# A minibinder for a bacterial peptidase M15A domain protein

The target is a bacterial peptidase M15A C-terminal domain-containing protein, possibly represented here by a single domain. Its binding site spans a helix and the loop after it, strands bearing aromatic and arginine side chains, and the end of the chain.

Target sequence: MIQMRDLSAHFSRSELQCRCCGRLQIDSRLLDGLEKLRAQAGTPVVIHAGYRCPEHNAAVGGVPHSEHTLGLAADIALPGLSLQRMYELALEVPQFAQGGIGVYDGGFLHVDVREHRARWARVSGQYVGVAALVREPELVATADAEHAQESKSAQDSQGGSKNSEDLFLL

Starting minibinder, 69 residues: MNEEVKKLFTKEQLEELGYKAVIAMAPEGLDEEISPGSPEYKAEAEKQLEEVLEDPEFIKARRKYLASQ

Backbone model:
């Protein structure tokens, strides 16, 4: 039931609206994908960023035409889950599997519903291929693969979450 | 190239902006086998960076943000 008086069963306007002005534009495919992601993860989805109006996007250093300015993207975290598990779960959501998924060593994902596949990672301020942080599910995973994420040293790129300049990651 | 505008960013931030521009704008024109970090992707990012730095609203917003720190 969507009687949460907001966007969907588990997501509200306040989570996804532009933080500077409260305006919201959100594509229904994104919202539907976030609900599926939440259901598969079994945890709340923490929204780090949703819609950004053009003015706010420019102010925080987002590039022109960012998917966030079109209501197509969200930056999210799944509490208690590794980057590997978040990536695997996002890939099982058709809307995100067909769109963009970015993996950030700060512990979050960018997901979007663009009409073509895009995959990337950001490690220590550098954009690189997604394999730097996660393995593609086509390989048979082992218990050792799950322990590889304990090398949280990838996140000792601590500068990525400090200062206002870190707001330009997206 | 507007060298004054580049001073608003670190070298690392300039590189990041280029990659963000490629990632956001048009991967359709980029071969799917070319991943971020490859020489071909980096070359495209440098091209896209020039367009970002010539966007007057983006630069105005960056200056305002820095002044508020």
């Amino acid at each position: 039931m969507i009687q949460m008086r907001d966007l969907s069963a588990h997501f509200s306007r306040s989570e996804l609206q532009c933080r500077c002005c409260g305006r919201l534009q959100i594509d229904s495919r994104l919202l539907d994908g976030l609900e599926k992601l939440r259901a598969q993860a079994g945890t709340p989805v923490v929204i780090h960023a949703g819609y950004r109006c053009p003015e706010h996007n420019a102010a925080v250093g987002g590039v022109p035409h960012s998917e966030h300015t079109l209501g197509l993207a969200a930056d999210i975290a799944l509490p208690g889950l590794s980057l590997q598990r978040m990536y695997e779960l996002a890939l099982e959501v058709p809307q995100f599997a067909q769109g963009g998924i970015g993996v950030y060593d700060g512990g979050f994902l960018h997901v979007d519903v663009r009409e073509h596949r895009a995959r990337w990672a950001r490690v220590s301020g550098q954009y690189v291929g997604v394999a730097a942080l996660v393995r593609e599910p086509e390989l048979v995973a082992t218990a050792d693969a799950e322990h590889a994420q304990e090398s949280k040293s990838a996140q000792d790129s601590q500068g990525g979450s400090k200062n206002s300049e870190d707001l330009f990651l997206l | 190239m507007n060298e004054e505008v580049k001073k608003l960013f670190t070298k690392e931030q300039l590189e990041e902006l280029g990659y963000k521009a490629v990632i956001a704008m048009a991967p359709e024109g980029l071969d799917e086998e070319i991943s971020p970090g490859s020489p071909e992707y980096k070359a495209e990012a440098e091209k896209q960076l020039e367009e970002v730095l010539e966007d007057p609203e983006f630069i105005k917003a960056r200056r305002k943000y820095l002044a508020s720190q």

All structures and binding effects described here are computed predictions, not measurements. Each step makes substitutions in the current lead, the best binder so far, and is compared with it.

## Helix 2 and the binder's loops

Problem 1. Is the p.Pro27Glu variant predicted to bind the target more strongly?

Solution. No, it appears comparable, and the starting design remains the current lead. Proline and glutamate both only graze target His116, suggesting that this loop side chain contributes little.

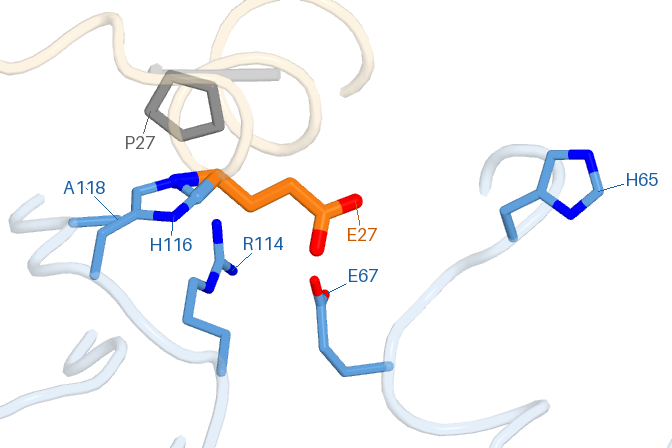
Binder p.Pro27Glu near target Arg114 and His116, with the old side chain gray, the new one orange and target residues blue. Each close-up shows one of several predicted models, with close polar atoms joined by dashes; the text counts only contacts that most of the models share.

Problem 2. Describe the change in predicted affinity resulting from p.Lys20Glu.

Solution. Predicted affinity falls, so lysine stays. From helix 2, binder Lys20 hydrogen-bonds to the backbone of target Gly61 and rests against target Tyr127, Leu169 and Leu170. The variant cannot be placed reliably, but glutamate is shorter and lacks lysine's hydrogen-bond donor, which may explain the decline.

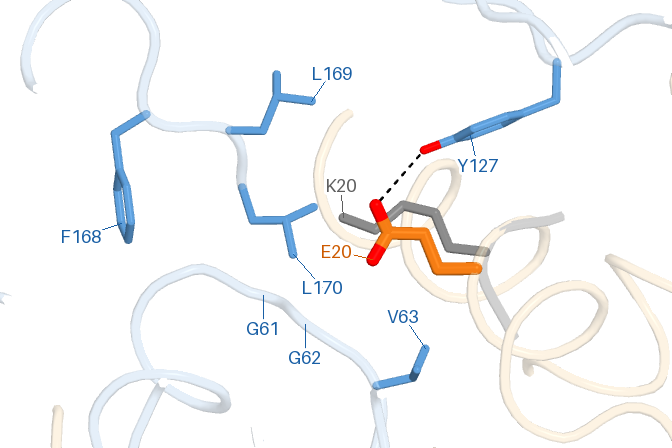
Binder p.Lys20Glu with target Gly61, Tyr127, Leu169 and Leu170.

Problem 3. Identify the impact of p.Pro36Ile + p.Asp55Glu on predicted binding strength.

Solution. Modelled binding strength decreases, and neither substitution is kept. In the current lead's loops, Pro36 lies against target Trp120 and Val128, and Asp55 against target Pro64. The variant's placement is uncertain, so its contacts cannot explain the loss.

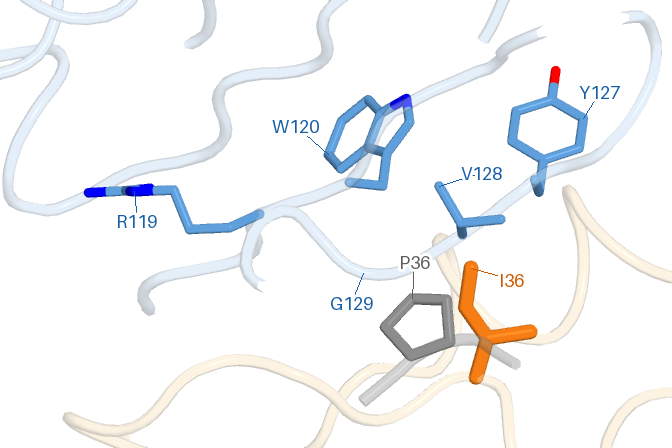
Binder p.Pro36Ile with target Trp120, Tyr127 and Val128.

## Helices 2 and 4

Problem 4. Is the p.Glu16Leu + p.Ala61Leu variant predicted to bind more strongly?

Solution. No, it appears to bind more weakly and is set aside. Binder Glu16, in helix 2, forms a salt bridge with target Arg122 and leans on target Tyr127, while binder Ala61, in helix 4, meets target Ala58. Leucine cannot form that bridge, a plausible cost, although the variant has no dependable model and neither substitution is tested alone.

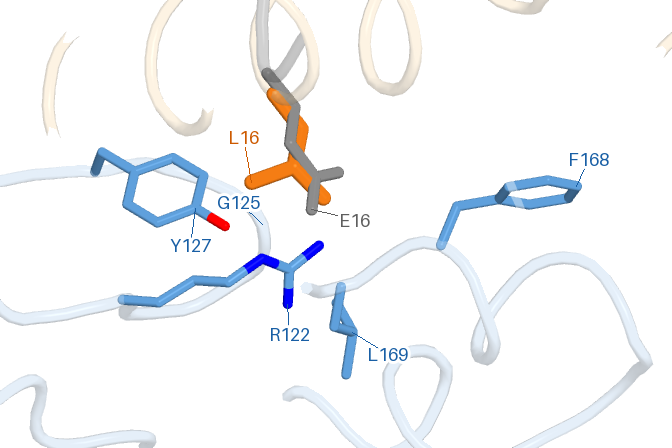
Binder p.Glu16Leu, overlaid on the earlier design's pose, with target Arg122 and Tyr127.

Problem 5. Describe the change in predicted affinity resulting from p.Met25Tyr.

Solution. Predicted affinity rises, and this variant becomes the current lead. Binder Met25, in helix 2, only brushes target Pro64. Tyrosine settles against target Val63 and hydrogen-bonds to the Pro64 backbone. It probably suits this loop because its ring can cover nonpolar surface while its hydroxyl reaches an exposed backbone group.

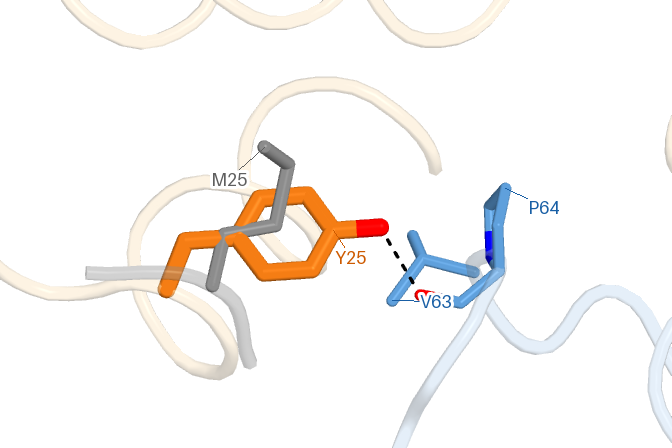
Binder p.Met25Tyr with target Val63 and Pro64.

Problem 6. Identify the impact of p.Glu16Lys + p.Phe58Asp on predicted binding strength.

Solution. Computed binding strength decreases sharply, so the current lead stands. Binder Glu16 pairs with target Arg122 and hydrogen-bonds to target Tyr127, while binder Phe58, in helix 4, covers target Ala58 and Pro64. No reliable arrangement emerges for the variant. Lysine may repel the arginine, and aspartate would bring charge to a nonpolar patch.

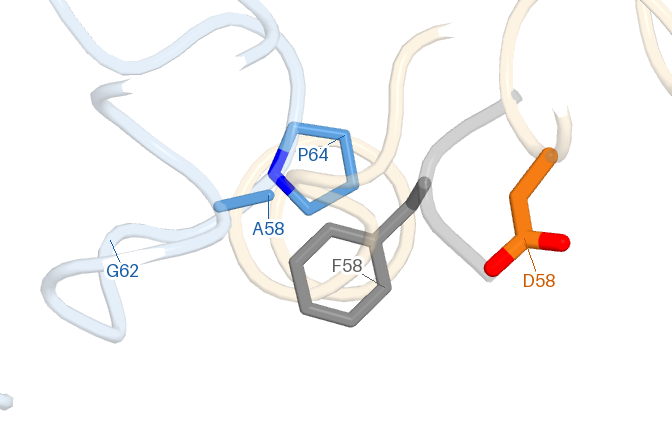
Binder p.Phe58Asp, overlaid on the earlier design's pose, with target Ala58, Gly62 and Pro64.

Problem 7. Is the p.Ala24Leu + p.Phe58Pro variant predicted to bind more strongly?

Solution. No, it appears to bind far more weakly and is dropped. Binder Ala24, in helix 2, lightly touches target Val63, Glu67 and Arg114, so leucine might crowd them. Proline removes the binder's ring from target Ala58 and Pro64 and may distort helix 4. Both explanations are tentative because the variant's position is unresolved.

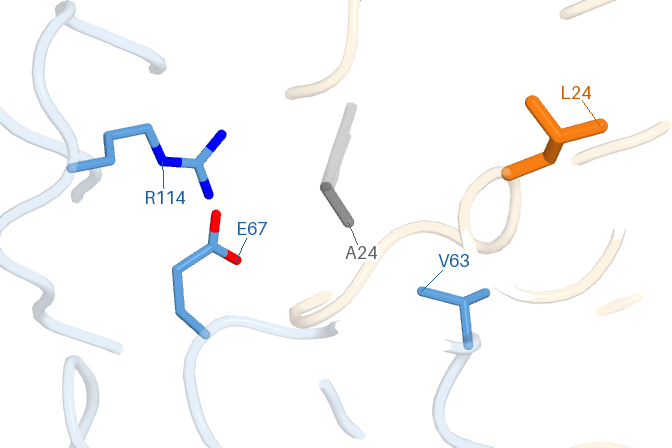
Binder p.Ala24Leu, overlaid on the earlier design's pose, with target Val63, Glu67 and Arg114.

## Around the target's strands and Pro64 loop

Problem 8. Describe the change in predicted affinity resulting from p.Ser35Glu + p.Tyr41Phe.

Solution. Predicted affinity rises, and both substitutions join the current lead. Binder loop position 35 makes no lasting target contact as either residue. In helix 3, Tyr41 makes none either, but Phe41 meets target Tyr127. Binder Leu30 and Pro36 also gain contact with target Ala118 and Trp120, respectively. Better nonpolar packing may explain the gain, though neither substitution can be credited alone.

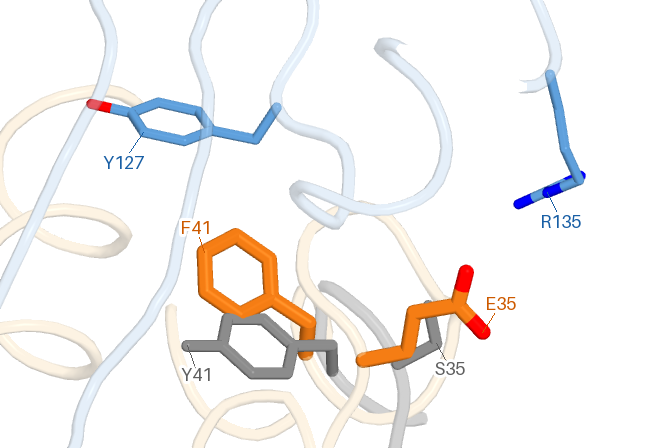
Binder p.Ser35Glu + p.Tyr41Phe with target Tyr127 and Arg135.

Problem 9. Identify the impact of p.Ile23Asn + p.Pro27Glu on predicted binding strength.

Solution. Modelled binding strength decreases, and the pair is discarded. Binder Ile23, in helix 2, sits against target Trp120 and Tyr127, and its backbone hydrogen-bonds to target Arg114. Asparagine retains these contacts except for Tyr127, and binder Leu30 leaves target Ala118. Binder Glu27 still only skims target His116 and was neutral in step 1, so the smaller, polar Asn23 is the likelier cause.

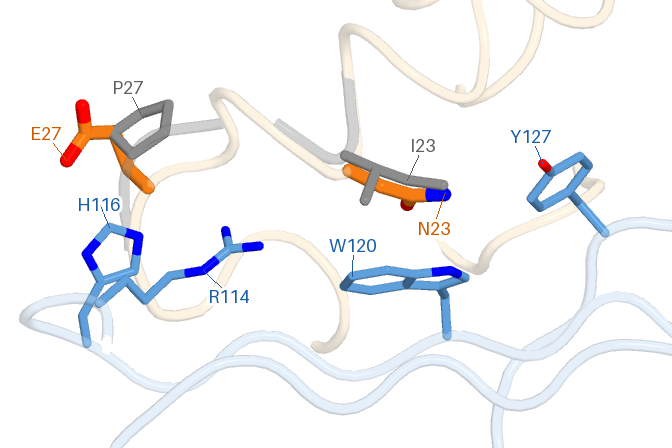
Binder p.Ile23Asn + p.Pro27Glu with target Arg114, His116, Trp120 and Tyr127.

Problem 10. Is the p.Leu17Glu + p.Phe58Leu variant predicted to bind more strongly?

Solution. No, it appears much weaker, leaving the current lead unchanged. Binder Leu17, in helix 2, has only glancing contact with target Gly61, Gly62, Val63 and Phe168. A charge there may be unfavorable, and leucine may cover target Ala58 and Pro64 less fully than binder Phe58. The variant's modelled geometry is too uncertain to check either idea.

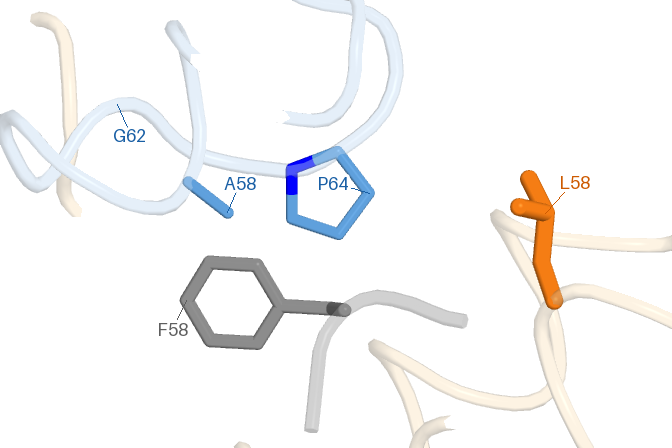
Binder p.Phe58Leu, overlaid on the earlier design's pose, with target Ala58, Gly62 and Pro64.

Problem 11. Describe the change in predicted affinity resulting from p.Ile23Glu + p.Pro36Ile.

Solution. Predicted affinity falls, and neither is carried forward. Binder Glu23 keeps isoleucine's contacts and adds hydrogen bonds to target Tyr104 and Tyr127, while binder Ile36 trades target Trp120 for Tyr127. Binder Glu16 gains contact with target Leu170, but binder Leu30 leaves target Ala118 and binder Lys64 loses its salt bridge to target Glu55. These losses, or the cost of burying a charge among aromatic rings, may outweigh the new bonds.

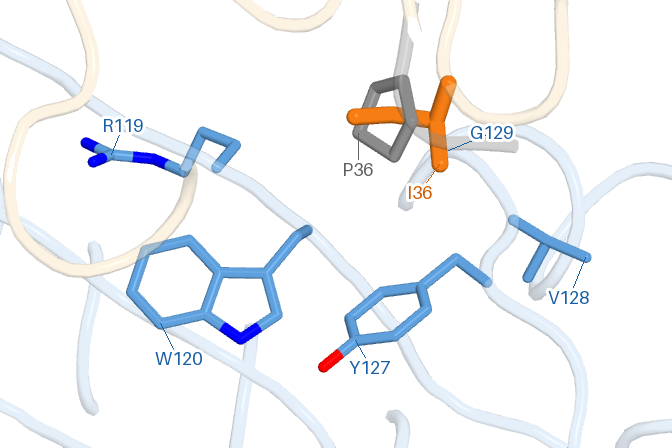
Binder p.Pro36Ile with target Trp120, Tyr127, Val128 and Gly129.

Problem 12. Identify the impact of p.Ile23Met + p.Ala61Arg on predicted binding strength.

Solution. Computed binding strength is essentially unaffected, so the current lead stays. Binder Met23, also hydrophobic, preserves isoleucine's contacts. Where binder Ala61 scarcely reaches the target, arginine lies along target Pro54, Glu55 and Ala58 and forms a salt bridge with Glu55. Binder Lys64 loses its own bridge to that residue, so one charge pair may simply replace another.

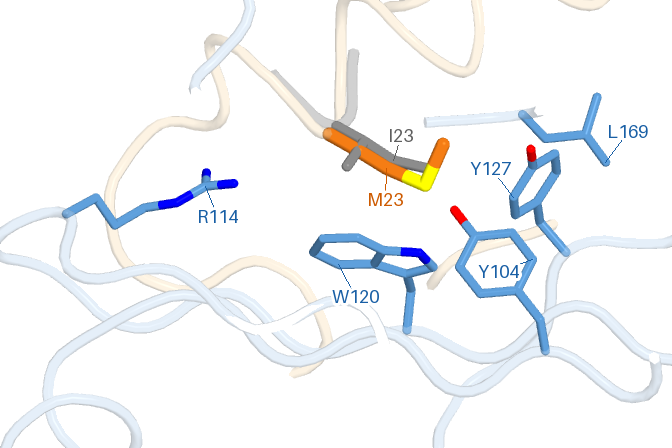
Binder p.Ile23Met with target Arg114, Trp120 and Tyr127.

## The site's charged residues and their neighbors

Problem 13. Is the p.Glu16Asp variant predicted to bind more strongly?

Solution. No, it appears comparable, and glutamate is retained. The shorter binder Asp16 keeps the salt bridge with target Arg122 but gives up the hydrogen bond and packing with target Tyr127. This suggests that the charge pair matters most at this position.

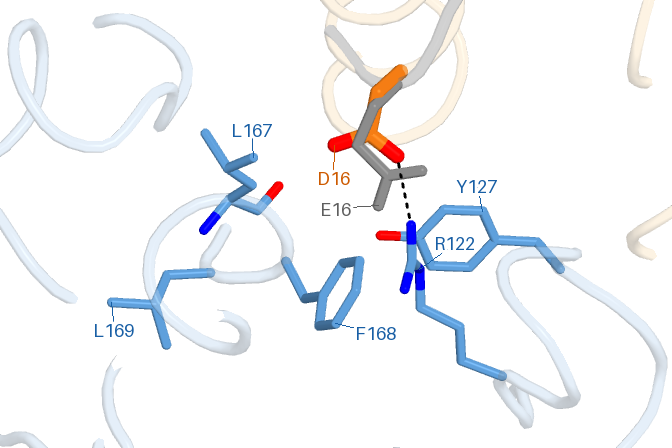
Binder p.Glu16Asp with target Arg122 and Tyr127.

Problem 14. Describe the change in predicted affinity resulting from p.Lys20Glu + p.Ala24Ile.

Solution. Predicted affinity falls steeply, and the variant is set aside. Binder Glu20 loses lysine's hydrogen bond to target Gly61 and its contact with target Leu169 and Leu170. Binder Ile24 presses against target Val63 and Ser66, while binder Asp55 and Lys64 lose their respective links to target Pro64 and Glu55. Step 2 implicates the charge reversal, and isoleucine's bulk may add to the cost.

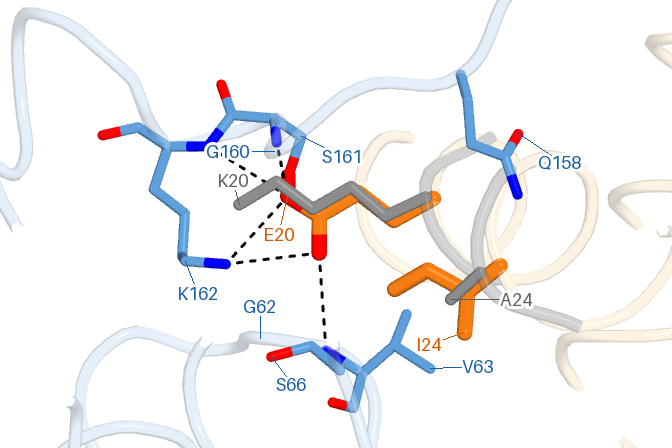
Binder p.Lys20Glu + p.Ala24Ile with target Gly62, Val63 and Ser66.

Problem 15. Identify the impact of p.Phe9Asn + p.Ala61His on predicted binding strength.

Solution. Modelled binding strength decreases greatly, and both are dropped. Binder Phe9, in a loop, rests on target Phe168, and binder Ala61 just reaches target Glu55 and Ala58. Losing the aromatic pairing could matter, but without a trustworthy structure for the variant the cause stays open.

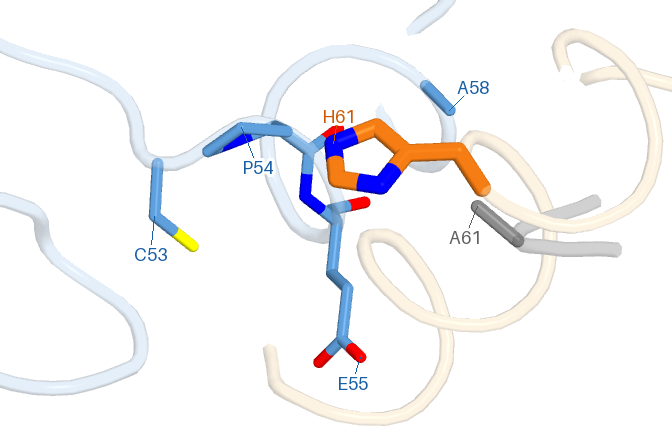
Binder p.Ala61His, overlaid on the earlier design's pose, with target Pro54, Glu55 and Ala58.

Problem 16. Is the p.Ala24Ser + p.Asp31Leu variant predicted to bind more strongly?

Solution. Yes, it appears to bind more strongly and becomes the current lead. Binder Ser24 adds a hydrogen bond to target Glu67 with little extra bulk. In the following loop, binder Asp31 touches target Arg119, whereas Leu31 takes over target Ala118 from binder Leu30. Binder Pro36 loses contact with target Trp120 and Gly129. The gain could reflect the hydrogen bond, the new nonpolar pairing or both.

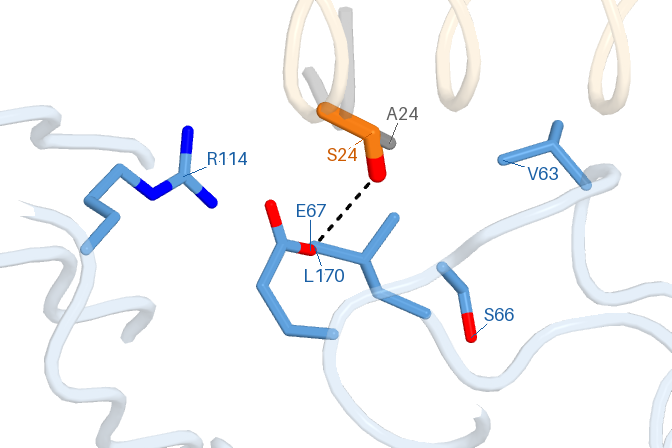
Binder p.Ala24Ser with target Val63, Glu67 and Arg114.

## The whole interface

The best design comes from step 16 and carries p.Ala24Ser + p.Met25Tyr + p.Asp31Leu + p.Ser35Glu + p.Tyr41Phe. Its predicted binding ranks far above that of the start, and its interface is modelled with confidence.

Final sequence: MNEEVKKLFTKEQLEELGYKAVISYAPEGLLEEIEPGSPEFKAEAEKQLEEVLEDPEFIKARRKYLASQ

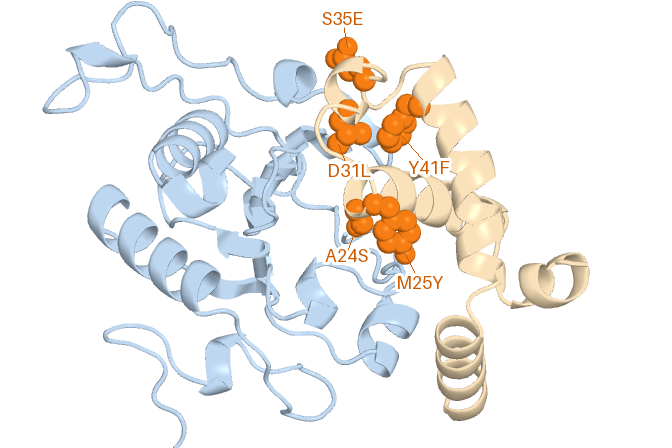
The final complex, with the target pale blue, the binder pale orange and side chains that differ from the start as orange spheres.

Along binder helix 2, the predictions favor an acidic residue at 16 for target Arg122, lysine at 20 for the target Gly61 backbone, and a hydrophobic residue at 23 against target Trp120 and Tyr127. Tyrosine at 25, facing target Val63 and Pro64, is the only gain isolated by a single substitution.

With less certainty, because the evidence comes from pairs, they favor a small hydrogen-bond donor at binder position 24 for target Glu67, leucine at 31 for target Ala118, and phenylalanines at 41 and 58 for target Tyr127 and Pro64, respectively. Binder Glu35 has no evident role at the interface.

The predictions disfavor variants that remove the binder's negative charge at 16, reverse the charge at 20, make 23 polar, put a bulky residue at 24, or replace Pro36 or Phe58.